Client: The target is an acyltransferase MbtK/IucB-like conserved domain-containing protein from Flammeovirga sp. SJP92, and the sequence may be one domain of it: MVEFYYAPKDRVGQHYDAKIGDYGFHILAGPKEMVISQFTTHIFVYLLTFLFQQEEVERVVVEPDVNNEKIHVLNKRAGFIYDKKIEFEEKTAFLAFNNRSSFQKALDNIQLP
The binder is an antibody Fv, heavy-chain then light-chain, each numbered straight through from its first residue: VH: QVQLVQSGGGVVQPGRSLKLSCLASGYSLNGYSINWVKQRPGRGLEWIGRILFTFGHDHYNQDFKDRFTISRDKSKNTLYLQMNSLRPEDTAVYYCARVRRRRFADWGQGTLVTVSS VL: DIQMTQSPSTLSASVGDRVTITCKASENVEDYLSWYQQKPGKAPKLLIYGASSLETGVPSRFSGSGSGTDFTLTISSLQPDDFATYYCGQAYSLTPTFGQGTKVEVK

Computed backbone of the complex, before any changes:
Amino acid sequence: MVEFYYAPKDRVGQHYDAKIGDYGFHILAGPKEMVISQFTTHIFVYLLTFLFQQEEVERVVVEPDVNNEKIHVLNKRAGFIYDKKIEFEEKTAFLAFNNRSSFQKALDNIQLP
Amino acid sequence: QVQLVQSGGGVVQPGRSLKLSCLASGYSLNGYSINWVKQRPGRGLEWIGRILFTFGHDHYNQDFKDRFTISRDKSKNTLYLQMNSLRPEDTAVYYCARVRRRRFADWGQGTLVTVSS
Amino acid sequence: DIQMTQSPSTLSASVGDRVTITCKASENVEDYLSWYQQKPGKAPKLLIYGASSLETGVPSRFSGSGSGTDFTLTISSLQPDDFATYYCGQAYSLTPTFGQGTKVEVK
């Protein structure tokens, strides 16, 4: 399950200088193993393609748990650039950003069937 | 071409409610933020709020967030401004506007709301 | 909120004059600054975006300059159609704000 949100209204917006065009997504769990195993580079490309089709979306933000190694691989492959660690009450997360330029560069390096 | 056609204005008594409409023709509003802007007679422009038409995420000027709500109907390609607990200082022309890359590029014709006893 | 201050508030000019209007932001807005024209009874019309980019269909006698906090709208040779009120507006912050307006009227 994926949730799209507006970063300035989300708690993540308290941890950086959130801008008017900043949107994000969360991967919402059912059982963690089932959700994580279903995500691939193709799914991330699809999600980001949809988000960047929205003219209002200028930058995509994610805040994955530092311990989620598989998501970091997927995020980096999709063009996310990691900035810093941030602290929430329940987790330590990385703060990472993507834009149309970074995403397009990532697409150019991904060989899709 | 995008045309934003507004309706729903009029004269109302203080304390009443009014719902303004903004219908888009020519293009879908999906992917854009649509904004409401207030202009009191002989005054400048004051931003009320926005909604991202695709997902419905909204954001308001703090001066209006308690009484005004923006909504949309995707099937009708239409935006609404619900105005509650109206006051005489709410007397104004209300514009809807489509934002393109940080600029108010397309404006509706405006809807006059008059709040008086 | 970022305050936008225009100068002058009212300007008297003749057809053919060079007209300059300034807009000052209380905080850095980079180039997220637009200029709008409004005639009585009409909606505002976008003229300039990104501080200096001319919107499609706007006459080339209109130009914009500046960045950060200080911005200028120039009309190189005023035409009869240009008597109107002009607003600057910033969309850098989460709350867009507009200048108070500059009325350009016949001398």
Where does it sit, and how are the mutations judged?

Consultant: The modelled site centres on the target's strand residues F4, Y5, Y6 and Y23, flanked by helix residues P8, K9, F50 and L51 and by loops holding K19, I20, Q54, E55, E56 and E58. Heavy-chain CDR2 covers the aromatic strands, heavy-chain CDR1 and CDR3 face the acidic loop, and light-chain CDR3 reaches P8, K19 and I20. Nothing here is measured at the bench: the structures are predictions, and each effect is called from how a structure prediction model rates the interface.

Client: Start with a double variant, heavy-chain H57F plus light-chain Y92F. In the template, CDR2 residue H57 hydrogen-bonds to the target's F4 backbone and lies against Y5 and Y6, while CDR3 residue Y92 hydrogen-bonds to target K19. Is the binding going down?

Consultant: No, predicted binding goes up instead, so this variant becomes the template. F57 now rests against target F4, Y5, Y6 and Y23, and F92 only grazes K19. An aromatic, nonpolar side chain probably suits that aromatic cluster, but the two mutations came together, so neither can claim the gain.

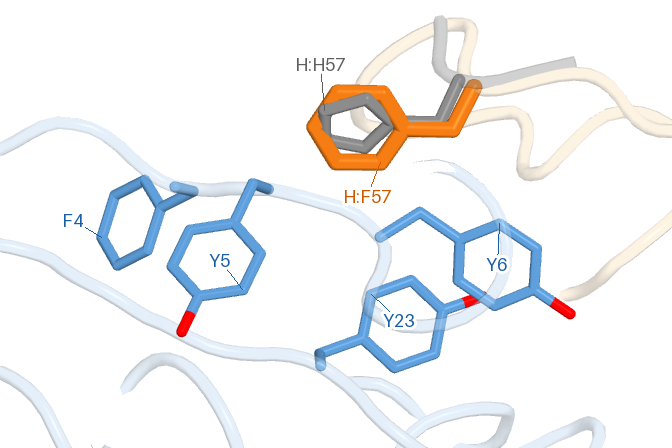
Heavy-chain H57F beside target F4, Y5, Y6 and Y23, with the old side chain in gray, the new one in orange and the target residues in blue. Dashes in these pictures mark polar contacts in a single prediction; some don't hold up in repeat predictions, and the text doesn't count them.

Client: Say we engineer heavy-chain F57Y into the new template, where F57 touches target F4, Y5, Y6 and Y23. Gain, loss, or no real change in binding?

Consultant: A predicted loss, so F57 stays. Y57 hydrogen-bonds to the F4 backbone and keeps touching Y5, Y6 and Y23, but its packing against the F4 side chain is gone. The added hydroxyl is polar, and the regained hydrogen bond apparently doesn't repay placing it in this greasy, aromatic spot.

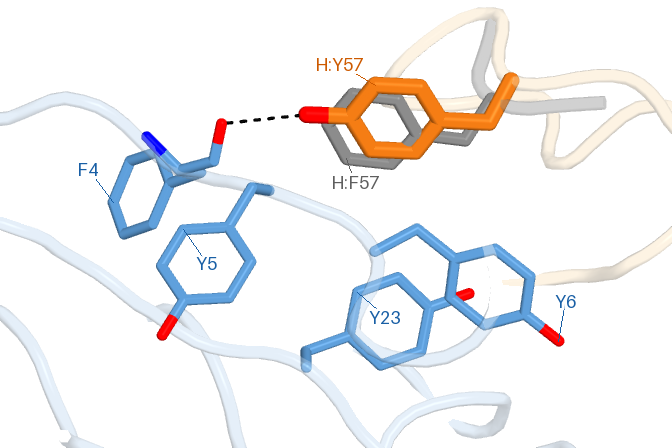
Heavy-chain F57Y beside target F4, Y5, Y6 and Y23.

Client: Now the light-chain. L94 in CDR3 touches target P8, K19 and I20. How does the L94W variant fare compared with the template?

Consultant: It is predicted to fare worse, and the template is kept. W94 shifts to target Y6, P8 and K9, giving up K19 and I20. Elsewhere, heavy-chain R50 loses its contact with I20, and G31 loses one backbone hydrogen bond, to E56. Tryptophan is probably too large for this pocket.

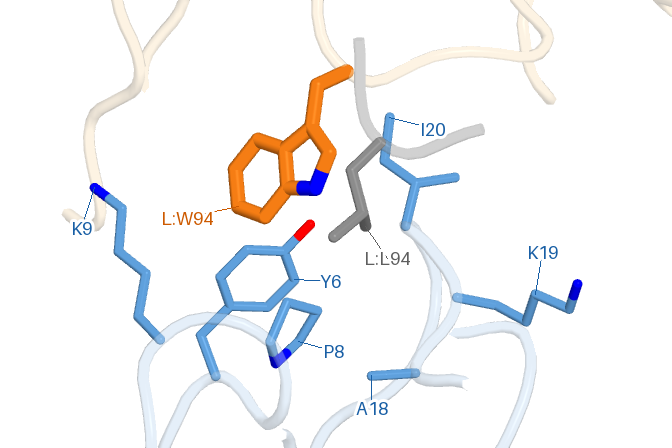
Light-chain L94W near target Y6, P8, K9, A18, K19 and I20.

Client: Then go smaller at the same place: light-chain L94A, replacing the leucine that touches P8, K19 and I20. Does that leave binding unchanged?

Consultant: No, predicted binding goes down, and L94 remains. A94 reaches only target P8, although neighbouring F92 now leans on K19. Alanine is likely too short to fill the space leucine fills.

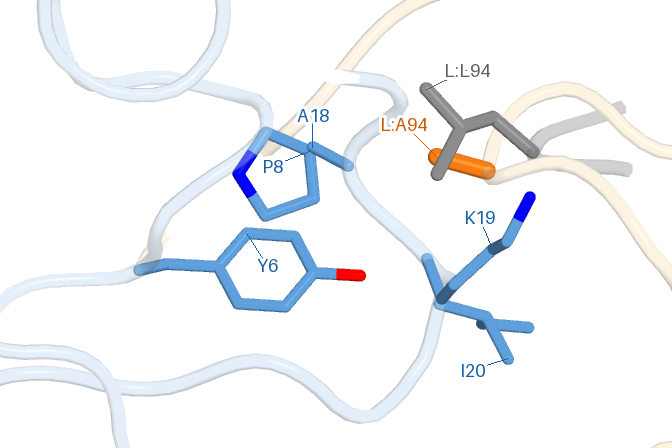
Light-chain L94A near target Y6, P8, A18, K19 and I20.

Client: Back to heavy-chain CDR2. F55 lies against target F4, F50 and L51. Is the F55E variant predicted to strengthen or weaken binding?

Consultant: Predicted to weaken it, by a large margin, so F55 stays in the template. The model no longer places E55 with any confidence, so there are no new contacts to read. The likely reason is charge: glutamate has little to gain beside three nonpolar side chains.

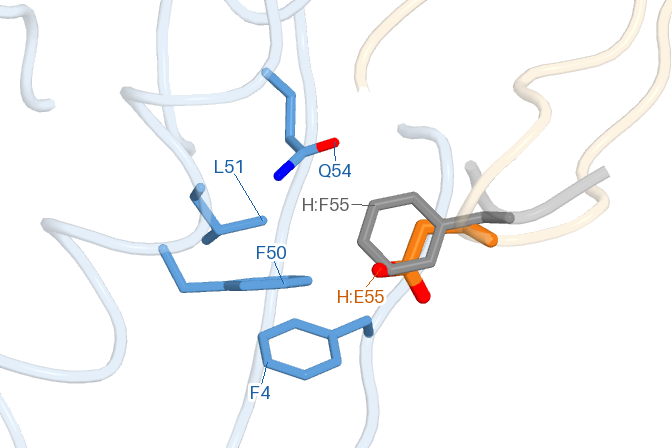
Heavy-chain F55E near target F4, F50, L51 and Q54.

Client: Another double variant: heavy-chain R50T with F57Y, both in CDR2. R50 rests on target I20, and F57 on F4, Y5, Y6 and Y23. After these mutations, is the binding going down?

Consultant: Yes, it is predicted to go down, and by a lot; the template is unchanged. Neither new residue is confidently placed. F57Y alone gave a plain loss, not a large one, so R50T probably adds harm: threonine is shorter and uncharged. The pair can't prove that.

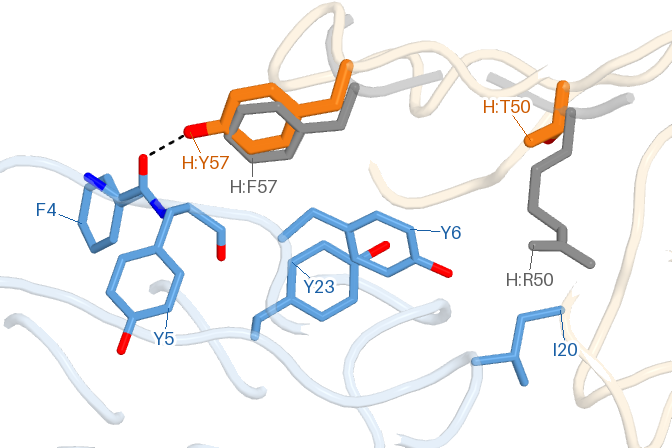
Heavy-chain R50T and F57Y near target F4, Y5, Y6, I20 and Y23.

Client: Say we engineer V99L into heavy-chain CDR3, where V99 just brushes target E56. Gain, loss, or no real change?

Consultant: No real change is predicted, and V99 is kept. L99 makes only slight contact with I20 and E56. Both side chains are nonpolar and sit at the margin of the interface, which probably explains the indifference.

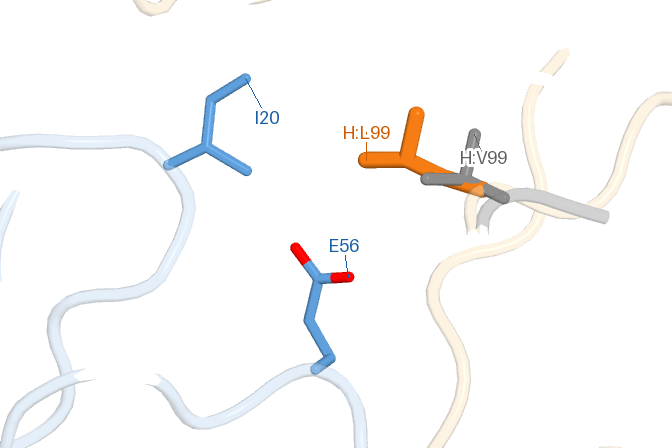
Heavy-chain V99L near target I20 and E56.

Client: Return to heavy-chain F55, which touches target F4, F50 and L51. How does the F55M variant fare against the template?

Consultant: It is predicted to fare better, so M55 enters the template. Methionine keeps the contacts with F4 and F50 but not the one with L51, so the contact list doesn't explain the gain. At least it stays nonpolar, unlike glutamate, and its flexible chain may fit the patch more easily.

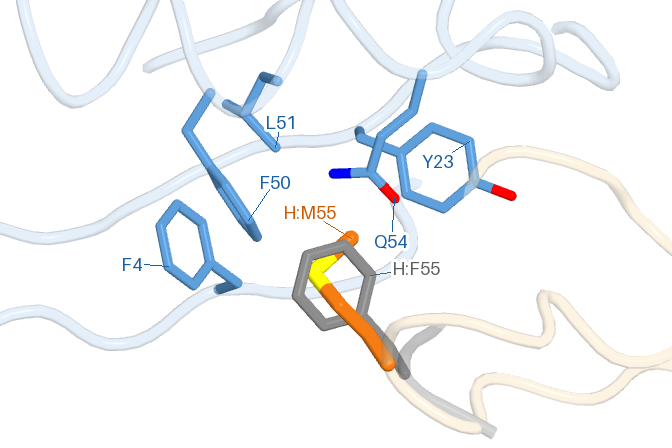
Heavy-chain F55M near target F4, Y23, F50, L51 and Q54.

Client: In light-chain CDR3, A91 comes only marginally close to target I20. Does A91M leave binding unchanged?

Consultant: No, predicted binding goes up, and M91 joins the template. The longer side chain now lies firmly against I20. Extra nonpolar contact with a nonpolar residue is the probable reason.

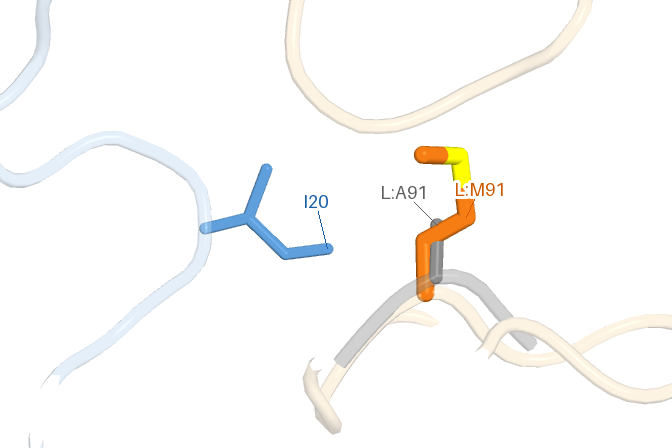
Light-chain A91M near target I20.

Client: Next, heavy-chain S33R with R50M. In CDR1, S33 hydrogen-bonds to target E56 and sits against it; in CDR2, R50 hydrogen-bonds to Y6 and rests on I20. Is this variant predicted to strengthen or weaken binding?

Consultant: Predicted to weaken it greatly, so neither mutation is carried forward. R33 touches I20 and E56, while M50 touches Y6 without the hydrogen bond and leaves I20. Heavy-chain H59 and R101 and light-chain L94 also lose contacts, with Y6, E55 and K19 respectively. A bulky residue at 33 may disturb the surroundings, but the two effects can't be separated.

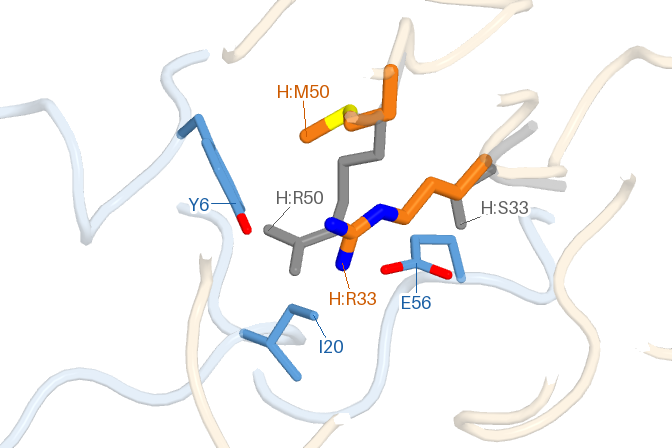
Heavy-chain S33R and R50M near target Y6, I20 and E56.

Client: Take heavy-chain I34L with light-chain F92Y. I34, in CDR1, has no steady target contact, and F92 only grazes K19. Is the binding going down?

Consultant: No, it is predicted to stay level, and the template stands. Y92 regains a hydrogen bond to K19, L34 still has no steady contact, and S33 loses its hydrogen bond to E56. One polar contact at the rim seems to add little, though a small gain and a small loss could be cancelling.

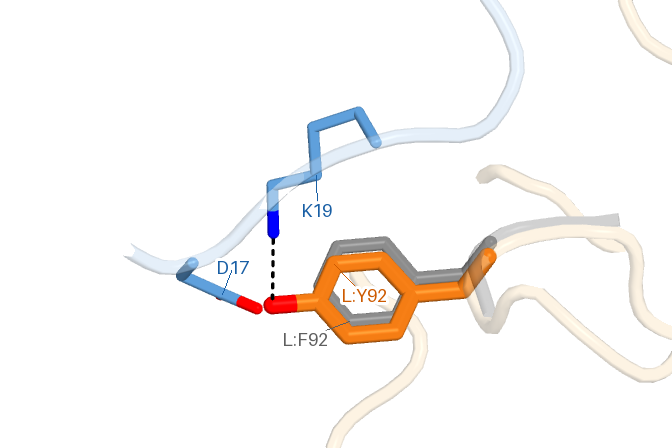
Light-chain F92Y near target D17 and K19.

Client: Say we engineer light-chain T95V into CDR3, where T95 has no steady target contact. Gain, loss, or no real change?

Consultant: No real change is predicted, and T95 stays. V95 has no steady contact either. The two side chains are similar in size, and the polarity lost was not being used against the target.

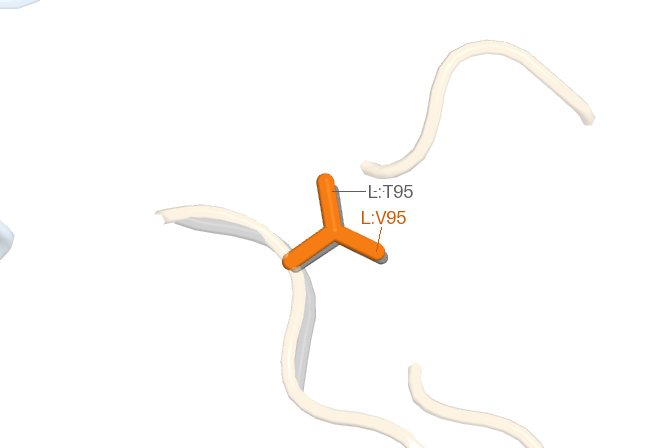
Light-chain T95V, with no target residue close enough to draw.

Client: Combine heavy-chain I34L with light-chain T95V, two positions without steady target contact. How does that variant fare against the template?

Consultant: About equally, by prediction, so the template is kept. Both new residues remain out of steady contact, though S33 again loses its hydrogen bond to E56. Swapping similar-sized residues away from the target probably matters little.

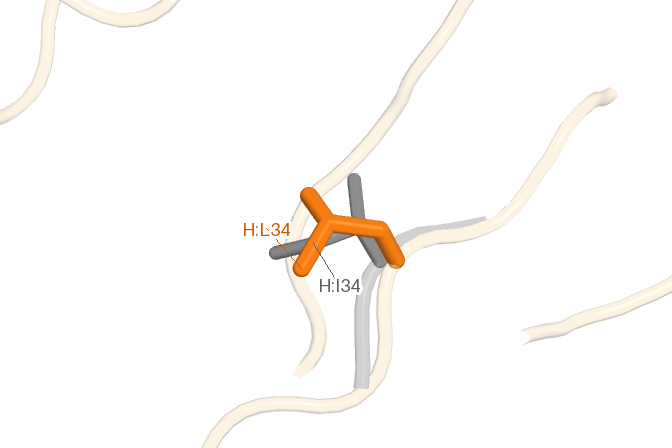
Heavy-chain I34L, with no target residue close enough to draw.

Client: Heavy-chain L52, in CDR2, lies against target Y23 and E56. Does L52A leave binding unchanged?

Consultant: No, predicted binding goes down, and L52 stays. A52 still touches E56 but not Y23. M55 moves onto Y23 and off F4, and S33 loses its contacts with E56. The shorter side chain probably leaves a gap that neighbours fill poorly.

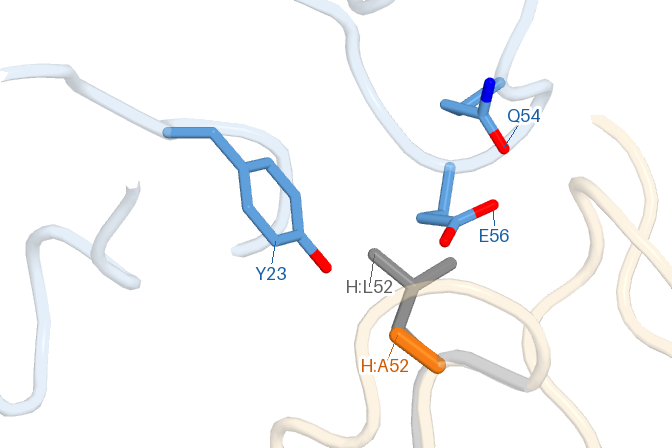
Heavy-chain L52A near target Y23, Q54 and E56.

Client: Heavy-chain S33 again, which hydrogen-bonds to target E56 and sits against it. Is the S33K variant predicted to strengthen or weaken binding?

Consultant: Predicted to weaken it, by a large margin; S33 remains. K33 gets no reliable placement in the model. A positive charge near E56 might sound attractive, but lysine is much larger than serine, and size is the likelier problem.

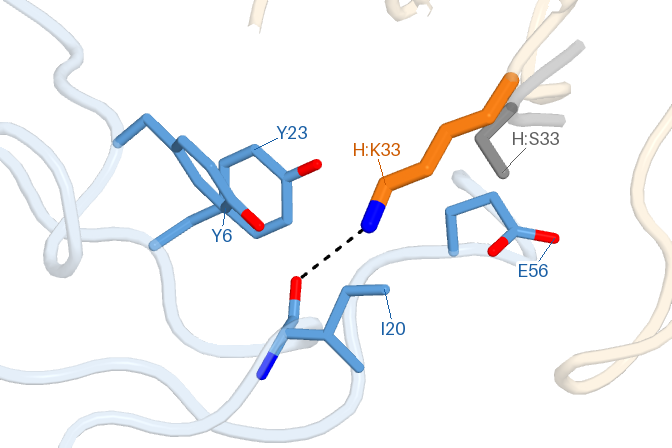
Heavy-chain S33K near target Y6, I20, Y23 and E56.

Client: And heavy-chain R50K with F57Y? R50 hydrogen-bonds to target Y6 and rests on I20; F57 covers F4, Y5, Y6 and Y23. Is the binding going down?

Consultant: Yes, a large drop is predicted, and the template is retained. K50 keeps the hydrogen bond to Y6 and gains a salt bridge with E56, but leaves I20. Y57 bonds to the F4 backbone and loses the F4 side chain. The new contacts look respectable and don't explain so large a drop; F57Y probably contributes, as it did alone.

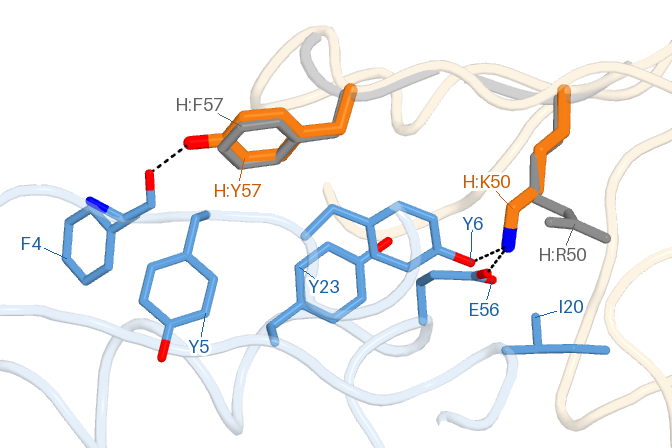
Heavy-chain R50K and F57Y near target F4, Y5, Y6, I20, Y23 and E56.

Client: Which design stands at the end?

Consultant: The template carrying heavy-chain F55M and H57F with light-chain A91M and Y92F, predicted to be far better than the start: VH: QVQLVQSGGGVVQPGRSLKLSCLASGYSLNGYSINWVKQRPGRGLEWIGRILFTMGFDHYNQDFKDRFTISRDKSKNTLYLQMNSLRPEDTAVYYCARVRRRRFADWGQGTLVTVSS VL: DIQMTQSPSTLSASVGDRVTITCKASENVEDYLSWYQQKPGKAPKLLIYGASSLETGVPSRFSGSGSGTDFTLTISSLQPDDFATYYCGQMFSLTPTFGQGTKVEVK

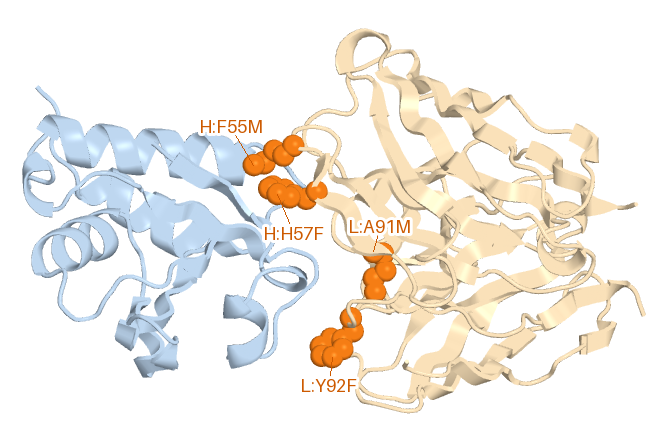
The whole final complex, with the target in pale blue, the binder in pale orange and the side chains that differ from the start as orange spheres.

Client: So what does this target want from a binder?

Consultant: The predictions favor nonpolar side chains over the aromatic strands. At heavy-chain 57, phenylalanine is preferred to tyrosine; at 55, methionine to phenylalanine, with glutamate strongly disfavored. Heavy-chain 52 needs leucine's reach to Y23. In the light-chain, 94 favors leucine, with alanine and tryptophan both worse, and 91 favors methionine against I20.

Near the acidic loop, keep heavy-chain 33 small: lysine is costly there, and arginine fared badly too, though only alongside R50M. Keep R50, which bonds to Y6 and touches I20; every replacement came with a large predicted loss, but always beside another mutation. In the final model, heavy-chain D58 pairs with K9, R101 with E55 and R102 with E58; these charge pairs were never tested by mutation, so keeping them is the cautious choice.

Heavy-chain 34 and 99 and light-chain 92 and 95 look tolerant of the similar residues tried. Avoid charge on the nonpolar patch, bulk at 33, and trading nonpolar packing for a single hydrogen bond at 57.